A surface that mixes small nonpolar patches with acidic and basic side chains poses a chemical problem: a binder must cover the former without stranding the charges on the latter. The site studied here, on ADP-ribose 1''-phosphate phosphatase from Agaricomycetes, spread this mixture across helix, strand and loop.

Target sequence: MGGITHTIGDLFTAPRGAILVHACNTLGSWGGGIALAFRDKYPAQFELYKARCKTYGSSLVGTCLLIPGDTHDIACLFTSRAYGKRKDKPEEILAATKTALQDLMKQNTEGKELHACRFNSGKFGVPWTDTEAILKELGTSMIVYTPAGEATSN

Starting minibinder, 82 residues: QQLSEEELEYMRQQRRQQMMKFYELMQEYLQQLRQQQQDQDDQDGDSEDDRRRRRRRQLRILRQILRLFARFYARFWRRRRR

Structure prediction before any mutation:
């Protein structure tokens, strides 16, 4: 059932109908890393995510907001209350990642493919191997993208 | 390879839940807009040009959200005419 495929490329070229998954704070900010690209490409979905954060705040940690779209759906995994120096501890981010992924899998009743970059491993600073271990534990199938520039660095 | 009535009802329930979740998101956005208007009235220092730019941006976003909702809802309505 589960399987993780690694590919080099641009997440936003994922096939039509895919769910694009990324890790989010609960402060309503898509301000850095790949979240900027999500904000630029999906401004309406960004505003929905922001309004959800304003409504529920940190209670969102450990949940997933799945927002429908025309080409792709967007899955916001709430893995940390904040970002930067106020981000949650790695162990808390990992625990929230597990429950948010379970929440996503419950919502994905149509069985759409999950496509993501190595979420949590950027600004949140959690080694990808830890997040990948959670995916394997849950049996989650996912196509994981590495941008070409990152693939050539050590 | 026909789905049972129980499976068909489960699928209909899942669609209803998804529609309701999207409706809730739209209502949260509208509540955000009302709060922003109320806060701005309390702090009345913005130029007329600033208010016009914000309103135009808000209307563009609202139109996009309504399009997404209408497409999602249209698929749902086609199935509900029974």
């Amino acid at each position: 059932m589960g399987g993780i495929t690694h590919t080099i490329g641009d997440l936003f070229t994922a096939p039509r109908g895919a769910i694009l998954v990324h890790a989010c704070n609960t402060l309503g900010s898509w301000g850095g890393g790949i979240a900027l690209a999500f904000r630029d490409k999906y401004p309406a979905q960004f505003e929905l995510y922001k309004a959800r954060c304003k409504t529920y705040g940190s209670s969102l940690v450990g949940t997933c907001l799945l927002i429908p779209g025309d080409t792709h759906d967007i899955a916001c995994l709430f893995t940390s209350r904040a970002y930067g120096k106020r981000k949650d501890k790695p162990e808390e981010i990992l625990a929230a990642t597990k429950t948010a992924l379970q929440d996503l899998m419950k919502q994905n009743t149509e069985g759409k493919e999950l496509h993501a970059c190595r979420f949590n491993s950027g600004k949140f600073g959690v080694p990808w191997t830890d997040t990948e271990a959670i995916l394997k534990e849950l049996g989650t199938s996912m196509i994981v993208y590495t941008p070409a520039g990152e693939a050539t660095s050590n | 390879q026909q789905l049972s009535e129980e499976e068909l009802e489960y699928m209909r329930q899942q669609r209803r839940q998804q529609m309701m979740k999207f409706y809730e998101l739209m209502q949260e956005y509208l509540q955000q807009l009302r709060q922003q208007q109320q806060d701005q009235d309390d702090q009345d220092g913005d130029s007329e040009d600033d208010r016009r730019r914000r309103r135009r941006r808000q209307l563009r976003i609202l139109r996009q959200i309504l399009r997404l909702f209408a497409r999602f809802y249209a698929r749902f309505w086609r199935r509900r005419r029974r």

All structures were computed, and every effect on binding was a prediction from a modelled interface, not a measurement. Each mutant was built on and compared with the template, the best design up to that point. Mutated residues always belonged to the binder, and their contact partners to the target.

## Mutant 1

Phenylalanine 22, which lay against target Pro68, was changed to tryptophan, and tyrosine 29, against Glu47, to alanine. The pair was predicted to weaken binding greatly. Trp22 kept Pro68 and hydrogen-bonded to the Leu66 backbone, but Ala29 touched Leu48 instead of Glu47, and binder Gln18 lost its hydrogen bond to Thr109. The new bond apparently could not offset such losses.

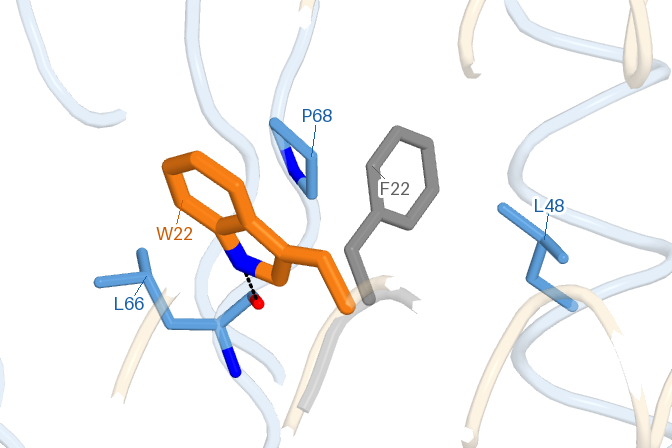
Phenylalanine 22 to tryptophan near Leu48, Leu66 and Pro68, with the old side chain gray, the new one orange and target residues blue. In every panel, a dashed line is a polar contact in that particular model; only those that persist from model to model count as bonds in the text.

## Mutant 2

Phenylalanine 22 (on Pro68) became leucine, leucine 25 (on Arg52 and Leu65) isoleucine, and methionine 26 (grazing Leu48) histidine. Modelling indicated impaired binding. Leu22 moved to Leu48 and Leu65, Ile25 to Ala51, Thr55 and Tyr56, and His26 met Leu48. Staying nonpolar at 22 and 25 had not preserved the original fit, suggesting that shape also mattered.

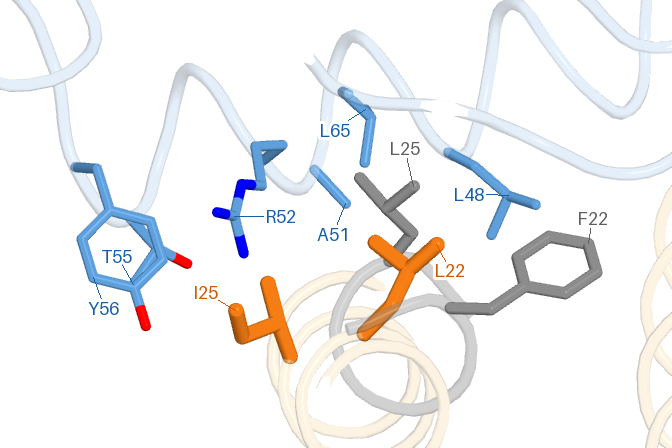
Leucine 25 to isoleucine and phenylalanine 22 to leucine near target Leu48, Thr55 and Leu65, with the old binder overlaid on the new pose.

## Mutant 3

Glutamate 28, which touched Thr55 and formed a salt bridge with Arg52, became tryptophan. On the second helix, isoleucine 65 (on Leu48) became valine and leucine 68 (on Gly69) asparagine. Predicted affinity fell far below the template's. No reliable binding mode emerged, perhaps because an ion pair and nonpolar bulk on the second helix were lost together.

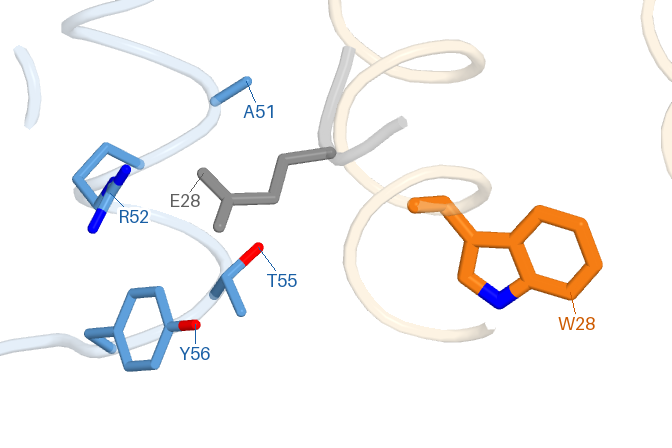
Glutamate 28 to tryptophan beside target Ala51, Arg52, Thr55 and Tyr56.

## Mutant 4

Glutamate 28, the partner of Arg52, became lysine, tyrosine 29 (on Glu47) tryptophan, and isoleucine 65 (on Leu48) valine. These swaps gave a much weaker predicted binder, whose placement was uncertain. Lysine would have set a positive charge beside Arg52, a plausible but unisolated cause.

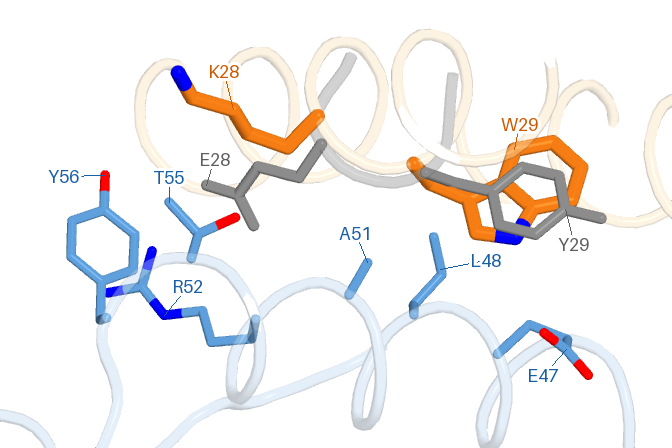
Glutamate 28 to lysine and tyrosine 29 to tryptophan near target Glu47, Leu48 and Arg52.

## Mutant 5

Leucine 25 (on Arg52 and Leu65) became arginine and leucine 68 (on Gly69) tyrosine. Glutamine 32, which touched Lys54 and hydrogen-bonded to the Ala51 backbone, became leucine. Computed affinity was sharply down, and the binder could not be positioned reliably. Arg25 may have been repelled by target Arg52, and a leucine side chain could not donate the hydrogen bond.

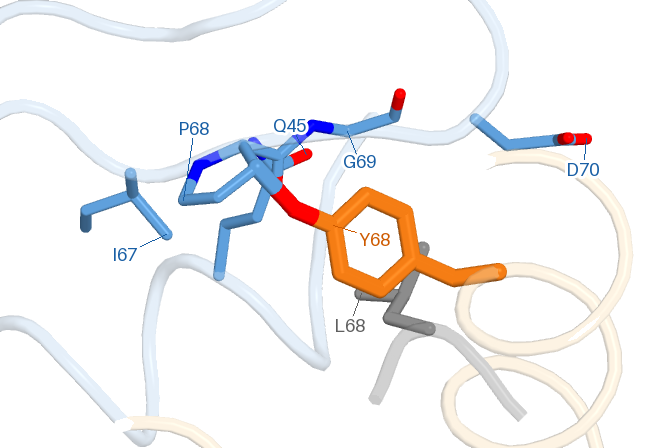
Leucine 68 to tyrosine near target Pro68, Gly69 and Asp70.

## Mutant 6

Glutamine 35, which had no stable partner, and isoleucine 65 (on Leu48) both became lysine, while arginine 71, salt-bridged to Asp70, became asparagine. The mutant was predicted to bind far more weakly. Lys65 paired with Glu47, but Lys35 and Asn71 held no lasting contact, and the binder shifted, pulling its Phe22 off Pro68. The new ion pair seemed a poor exchange for the original anchors.

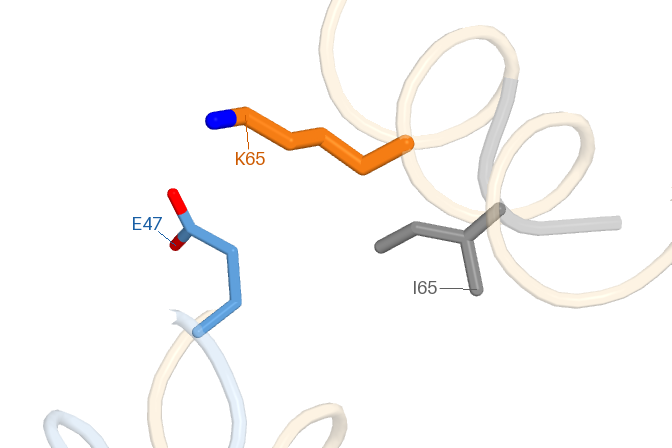
Isoleucine 65 to lysine beside target Glu47, with the old binder overlaid on the new pose.

## Mutant 7

Glutamate 28, paired with Arg52, became serine, and arginine 71, paired with Asp70, leucine. The model reported impaired binding. Ser28 only brushed Ala51 and Thr55, and Leu71 scarcely reached Asp70. Although binder Gln18 gained a hydrogen bond to the Gln107 backbone, the result suggested that at least one of the salt bridges was useful.

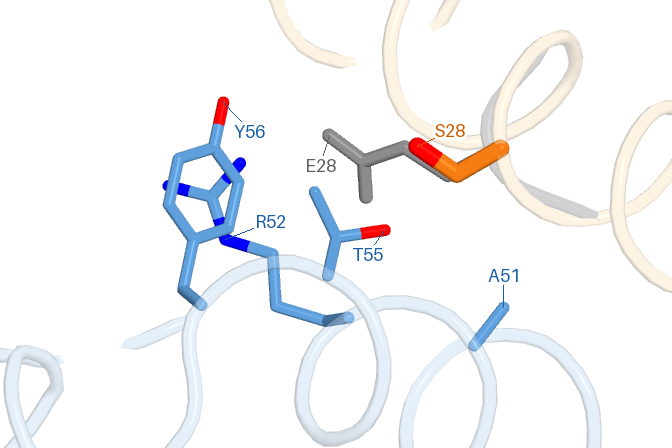
Glutamate 28 to serine beside target Ala51, Arg52, Thr55 and Tyr56.

## Mutant 8

Phenylalanine 22 (on Pro68) became alanine, and glutamine 32 (on Ala51 and Lys54) glutamate. Expected affinity was greatly diminished, with no dependable arrangement of the complex. Removing the ring from the proline, or the amide that bonded to the Ala51 backbone, could each have been responsible.

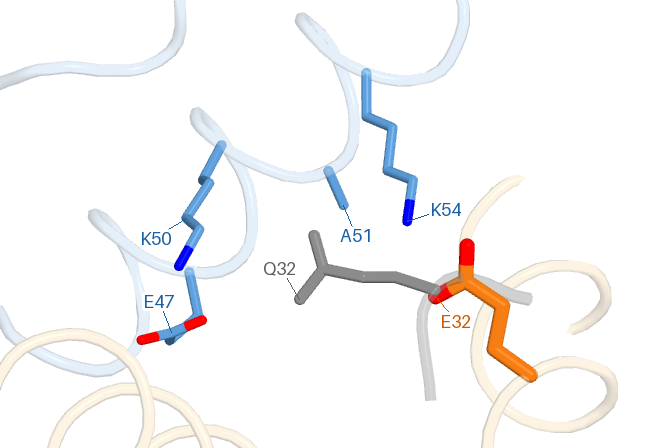
Glutamine 32 to glutamate near target Lys50, Ala51 and Lys54, with the mutant overlaid on the template's pose.

## Mutant 9

Glutamine 14 (on Thr109) became aspartate, and leucine 25 (on Arg52 and Leu65) methionine. The swaps produced a stronger predicted binder, which became the template. Asp14 added a hydrogen bond to Thr109, and Met25 lay across Leu65 and Ile67. A short polar acceptor probably suited the threonine, and a flexible nonpolar chain the strand, though their contributions were not separated.

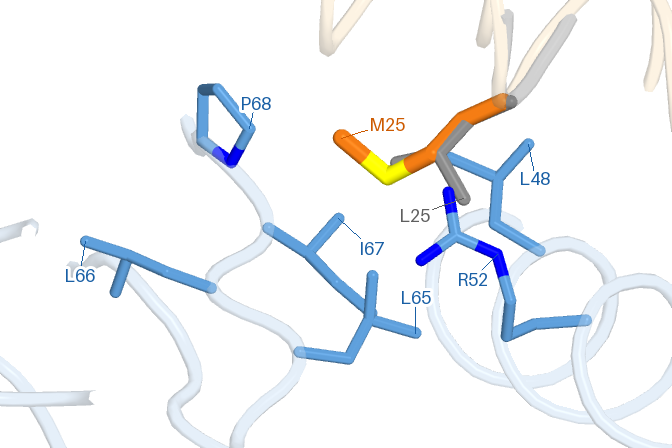
Leucine 25 to methionine near target Leu48, Arg52, Leu65 and Ile67.

## Mutant 10

Phenylalanine 22 (on Pro68) became histidine, methionine 25 (on Leu65 and Ile67) arginine, and leucine 68 (on Gly69 and Asp70) lysine. Computed affinity dropped steeply, and the binding mode was unresolved. Making these nonpolar positions polar or charged probably raised the cost of burying them.

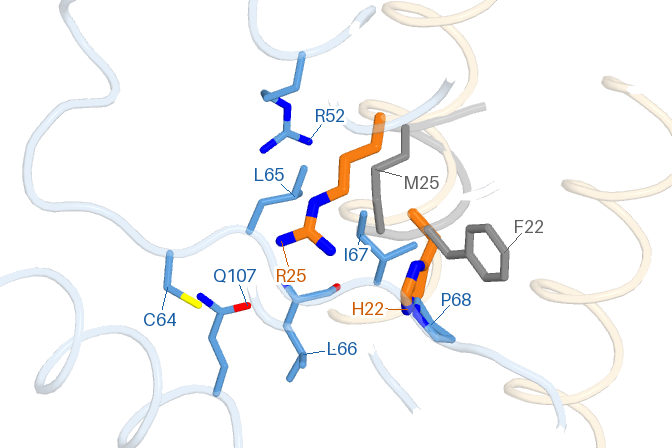
Methionine 25 to arginine and phenylalanine 22 to histidine near target Leu65, Ile67 and Pro68, with the mutant overlaid on the template's pose.

## Mutant 11

Arginine 15, without a stable partner, became lysine, methionine 25 (on Leu65 and Ile67) glutamate, and glutamate 28 (paired with Arg52) methionine. These mutations were predicted to weaken binding severely. Lys15 formed a salt bridge with Glu110, Glu25 took over the bridge to Arg52, and Met28 rested on Thr55 and Tyr56. The Ile67 contact vanished, however, and a carboxylate against Leu65 was probably costly.

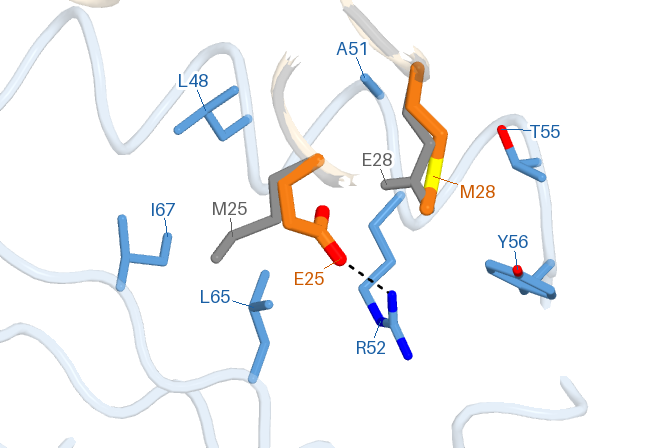
Methionine 25 to glutamate and glutamate 28 to methionine near target Arg52, Thr55, Leu65 and Ile67.

## Mutant 12

Methionine 20, which made no lasting contact, became arginine, tyrosine 29 (on Glu47) phenylalanine, and leucine 68 (on Gly69 and Asp70) isoleucine. Modelled binding was essentially unaltered, and the template was kept. Arg20 stayed unengaged, Phe29 still covered Glu47, and Ile68 met Pro68 and Gly69. The tyrosine hydroxyl thus appeared dispensable.

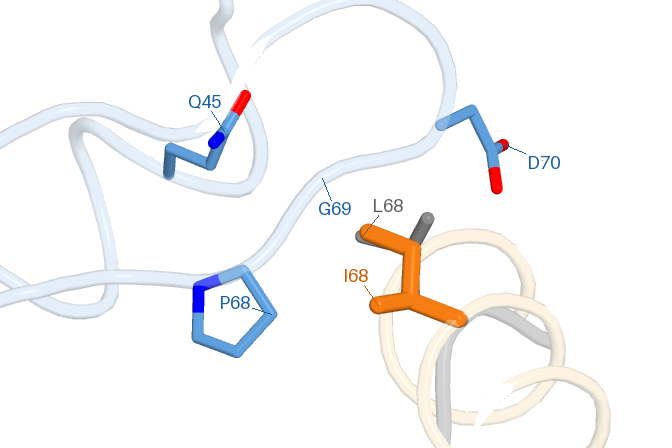
Leucine 68 to isoleucine near target Pro68, Gly69 and Asp70.

## Mutant 13

Glutamine 32 (on Ala51) became glutamate, and glutamine 64 (on Ala44) phenylalanine. Predicted affinity was far lower than the template's. Glu32 paired with Lys54 and Phe64 touched Ala44 and Gln45, while binder Ile61 lost Pro43. Leaving Ala51 or crowding the start of the target helix may have hurt, but the contacts did not explain so large a fall.

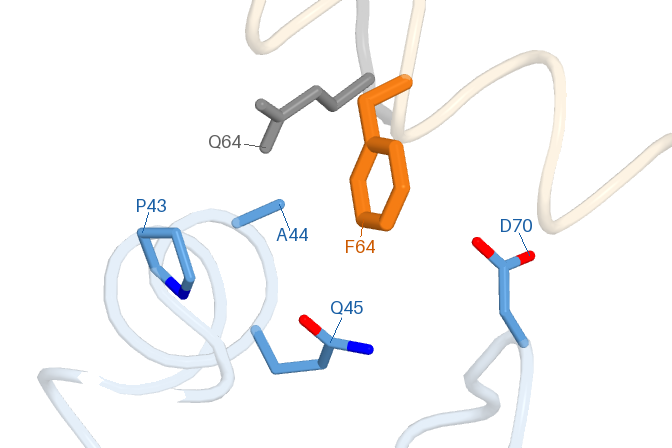
Glutamine 64 to phenylalanine near target Pro43, Ala44 and Gln45.

## Mutant 14

Glutamate 28 (paired with Arg52) became phenylalanine, and glutamine 32 (on Ala51) tyrosine. The exchange yielded a far weaker predicted binder with no trustworthy pose. The rings may have fitted poorly against the target helix, and neither could replace the carboxylate.

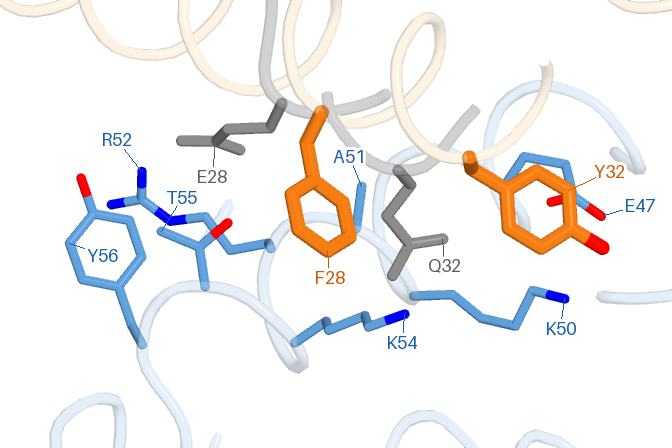
Glutamate 28 to phenylalanine and glutamine 32 to tyrosine near target Ala51, Arg52 and Lys54.

## Mutant 15

Phenylalanine 22 (on Pro68) became isoleucine, and isoleucine 61 (on Pro43, Ala44 and Glu47) arginine. Computed affinity was heavily reduced, and the model could not settle on a placement. Each helix had given up a side chain that lay on a proline, and the nearby Glu47 was apparently not enough to make arginine compensate.

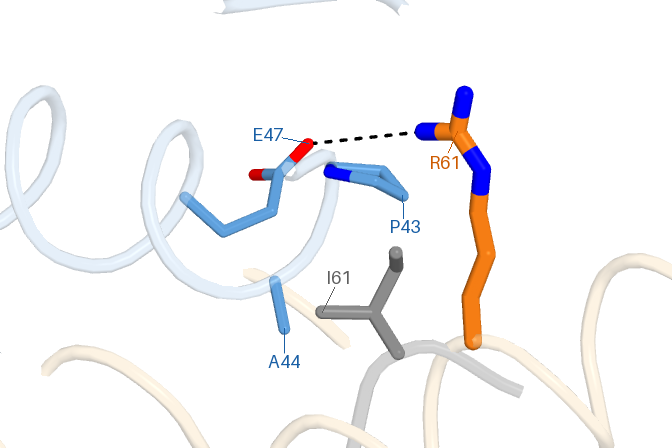
Isoleucine 61 to arginine beside target Pro43, Ala44 and Glu47.

## Mutant 16

Aspartate 14, hydrogen-bonded to Thr109, became threonine, and tyrosine 29 (on Glu47) methionine. The pair was predicted to weaken binding drastically, leaving the pose in doubt. Loss of the ring at 29 was a possible cause, consistent with mutants 1 and 12, but so was loss of the aspartate.

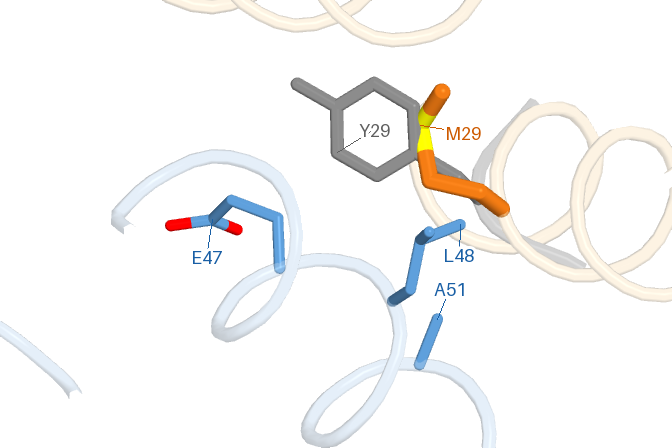
Tyrosine 29 to methionine near target Glu47, Leu48 and Ala51.

## Mutant 17

Methionine 26 (grazing Leu48) became isoleucine, arginine 57 (salt-bridged to Glu47) tyrosine, and phenylalanine 72, without a stable partner, threonine. Modelling indicated improved binding, and all three mutations entered the template. Tyr57 both lay against Glu47 and hydrogen-bonded to it, whereas Ile26 and Thr72 only skimmed Leu48 and Pro68, respectively. A ring with a hydroxyl may have suited the glutamate better than a flexible cation, but this mutation was not tested alone.

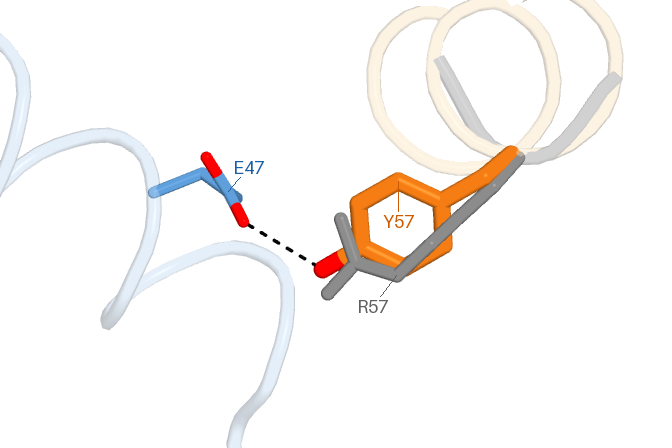
Arginine 57 to tyrosine beside target Glu47.

## Mutant 18

Arginine 63 became alanine and arginine 79 tryptophan, neither having had a steady partner, and leucine 68 (on Gly69 and Asp70) became isoleucine. Predicted affinity stayed about level, so the template stood. Ala63 and Trp79 remained unengaged, and Ile68 spanned Pro68, Gly69 and Asp70. This loop again seemed to accept either branched side chain.

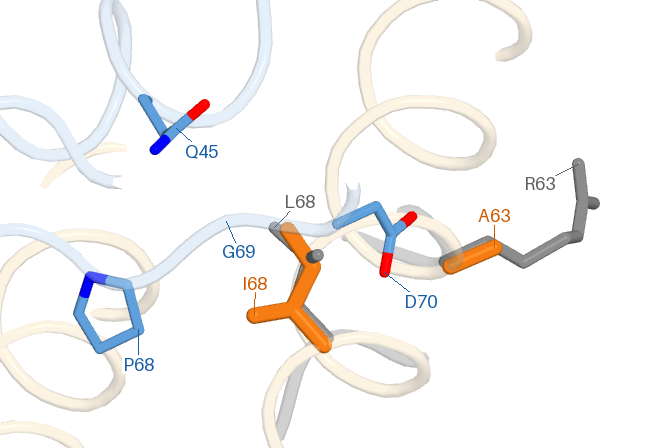
Leucine 68 to isoleucine and arginine 63 to alanine, shown with target Gln45, Pro68, Gly69 and Asp70.

## Mutant 19

Lysine 21 (grazing Gln107) became arginine, tyrosine 29 (on Glu47) phenylalanine, and glutamine 64 (grazing Pro43 and Ala44) alanine. The resulting binder was predicted to bind much like the template and was not adopted. Phe29 kept Glu47, while Arg21 lightly touched Arg52 and Gln107, and Ala64 lightly touched Ala44. Preserving the ring and otherwise altering only marginal contacts probably explained the tie.

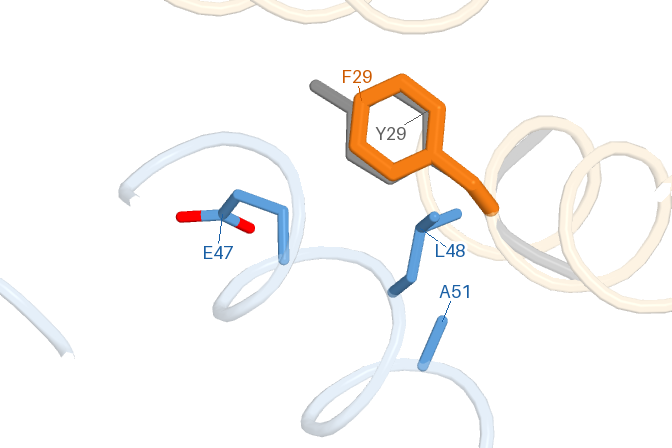
Tyrosine 29 to phenylalanine near target Glu47, Leu48 and Ala51.

## The final design

The best design was mutant 17, which carried Asp14, Met25, Ile26, Tyr57 and Thr72. It was predicted to bind better than the start, through a confidently modelled interface.

Final sequence: QQLSEEELEYMRQDRRQQMMKFYEMIQEYLQQLRQQQQDQDDQDGDSEDDRRRRRRYQLRILRQILRLFARTYARFWRRRRR

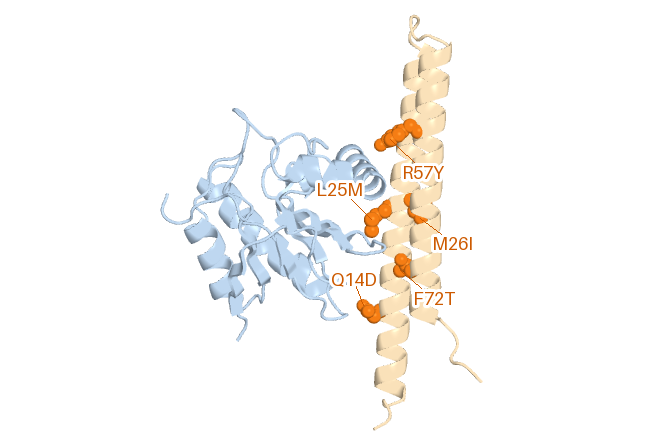
The whole final complex, with the target pale blue, the binder pale orange and side chains that differ from the start as orange spheres.

## What the predictions favored

Because mutations always came in groups, these preferences were inferences. The predictions favored a nonpolar center: binder Phe22 on target Pro68, Met25 across Leu48, Leu65 and Ile67, Ile61 on Pro43 and Ala44, Ile65 on Leu48, and leucine or isoleucine at 68 against the Gly69 loop. Target Glu47 was well served by phenylalanine or tyrosine at binder position 29, together with Tyr57.

Around that center, they favored matched polar partners: binder Asp14 and Gln18 hydrogen-bonded to target Thr109, Gln32 to the Ala51 backbone, and salt bridges from Glu28 to Arg52 and from Arg71 to Asp70.

Every mutant that replaced binder Phe22, Glu28, Gln32, Ile65 or Arg71 was predicted to bind worse. The predictions also argued against charge at 25, 61, 65 or 68 and against losing the ring at 29. New salt bridges did not rescue mutants that gave up these features, whereas positions with no steady contact, such as 20, 63 and 79, tolerated change.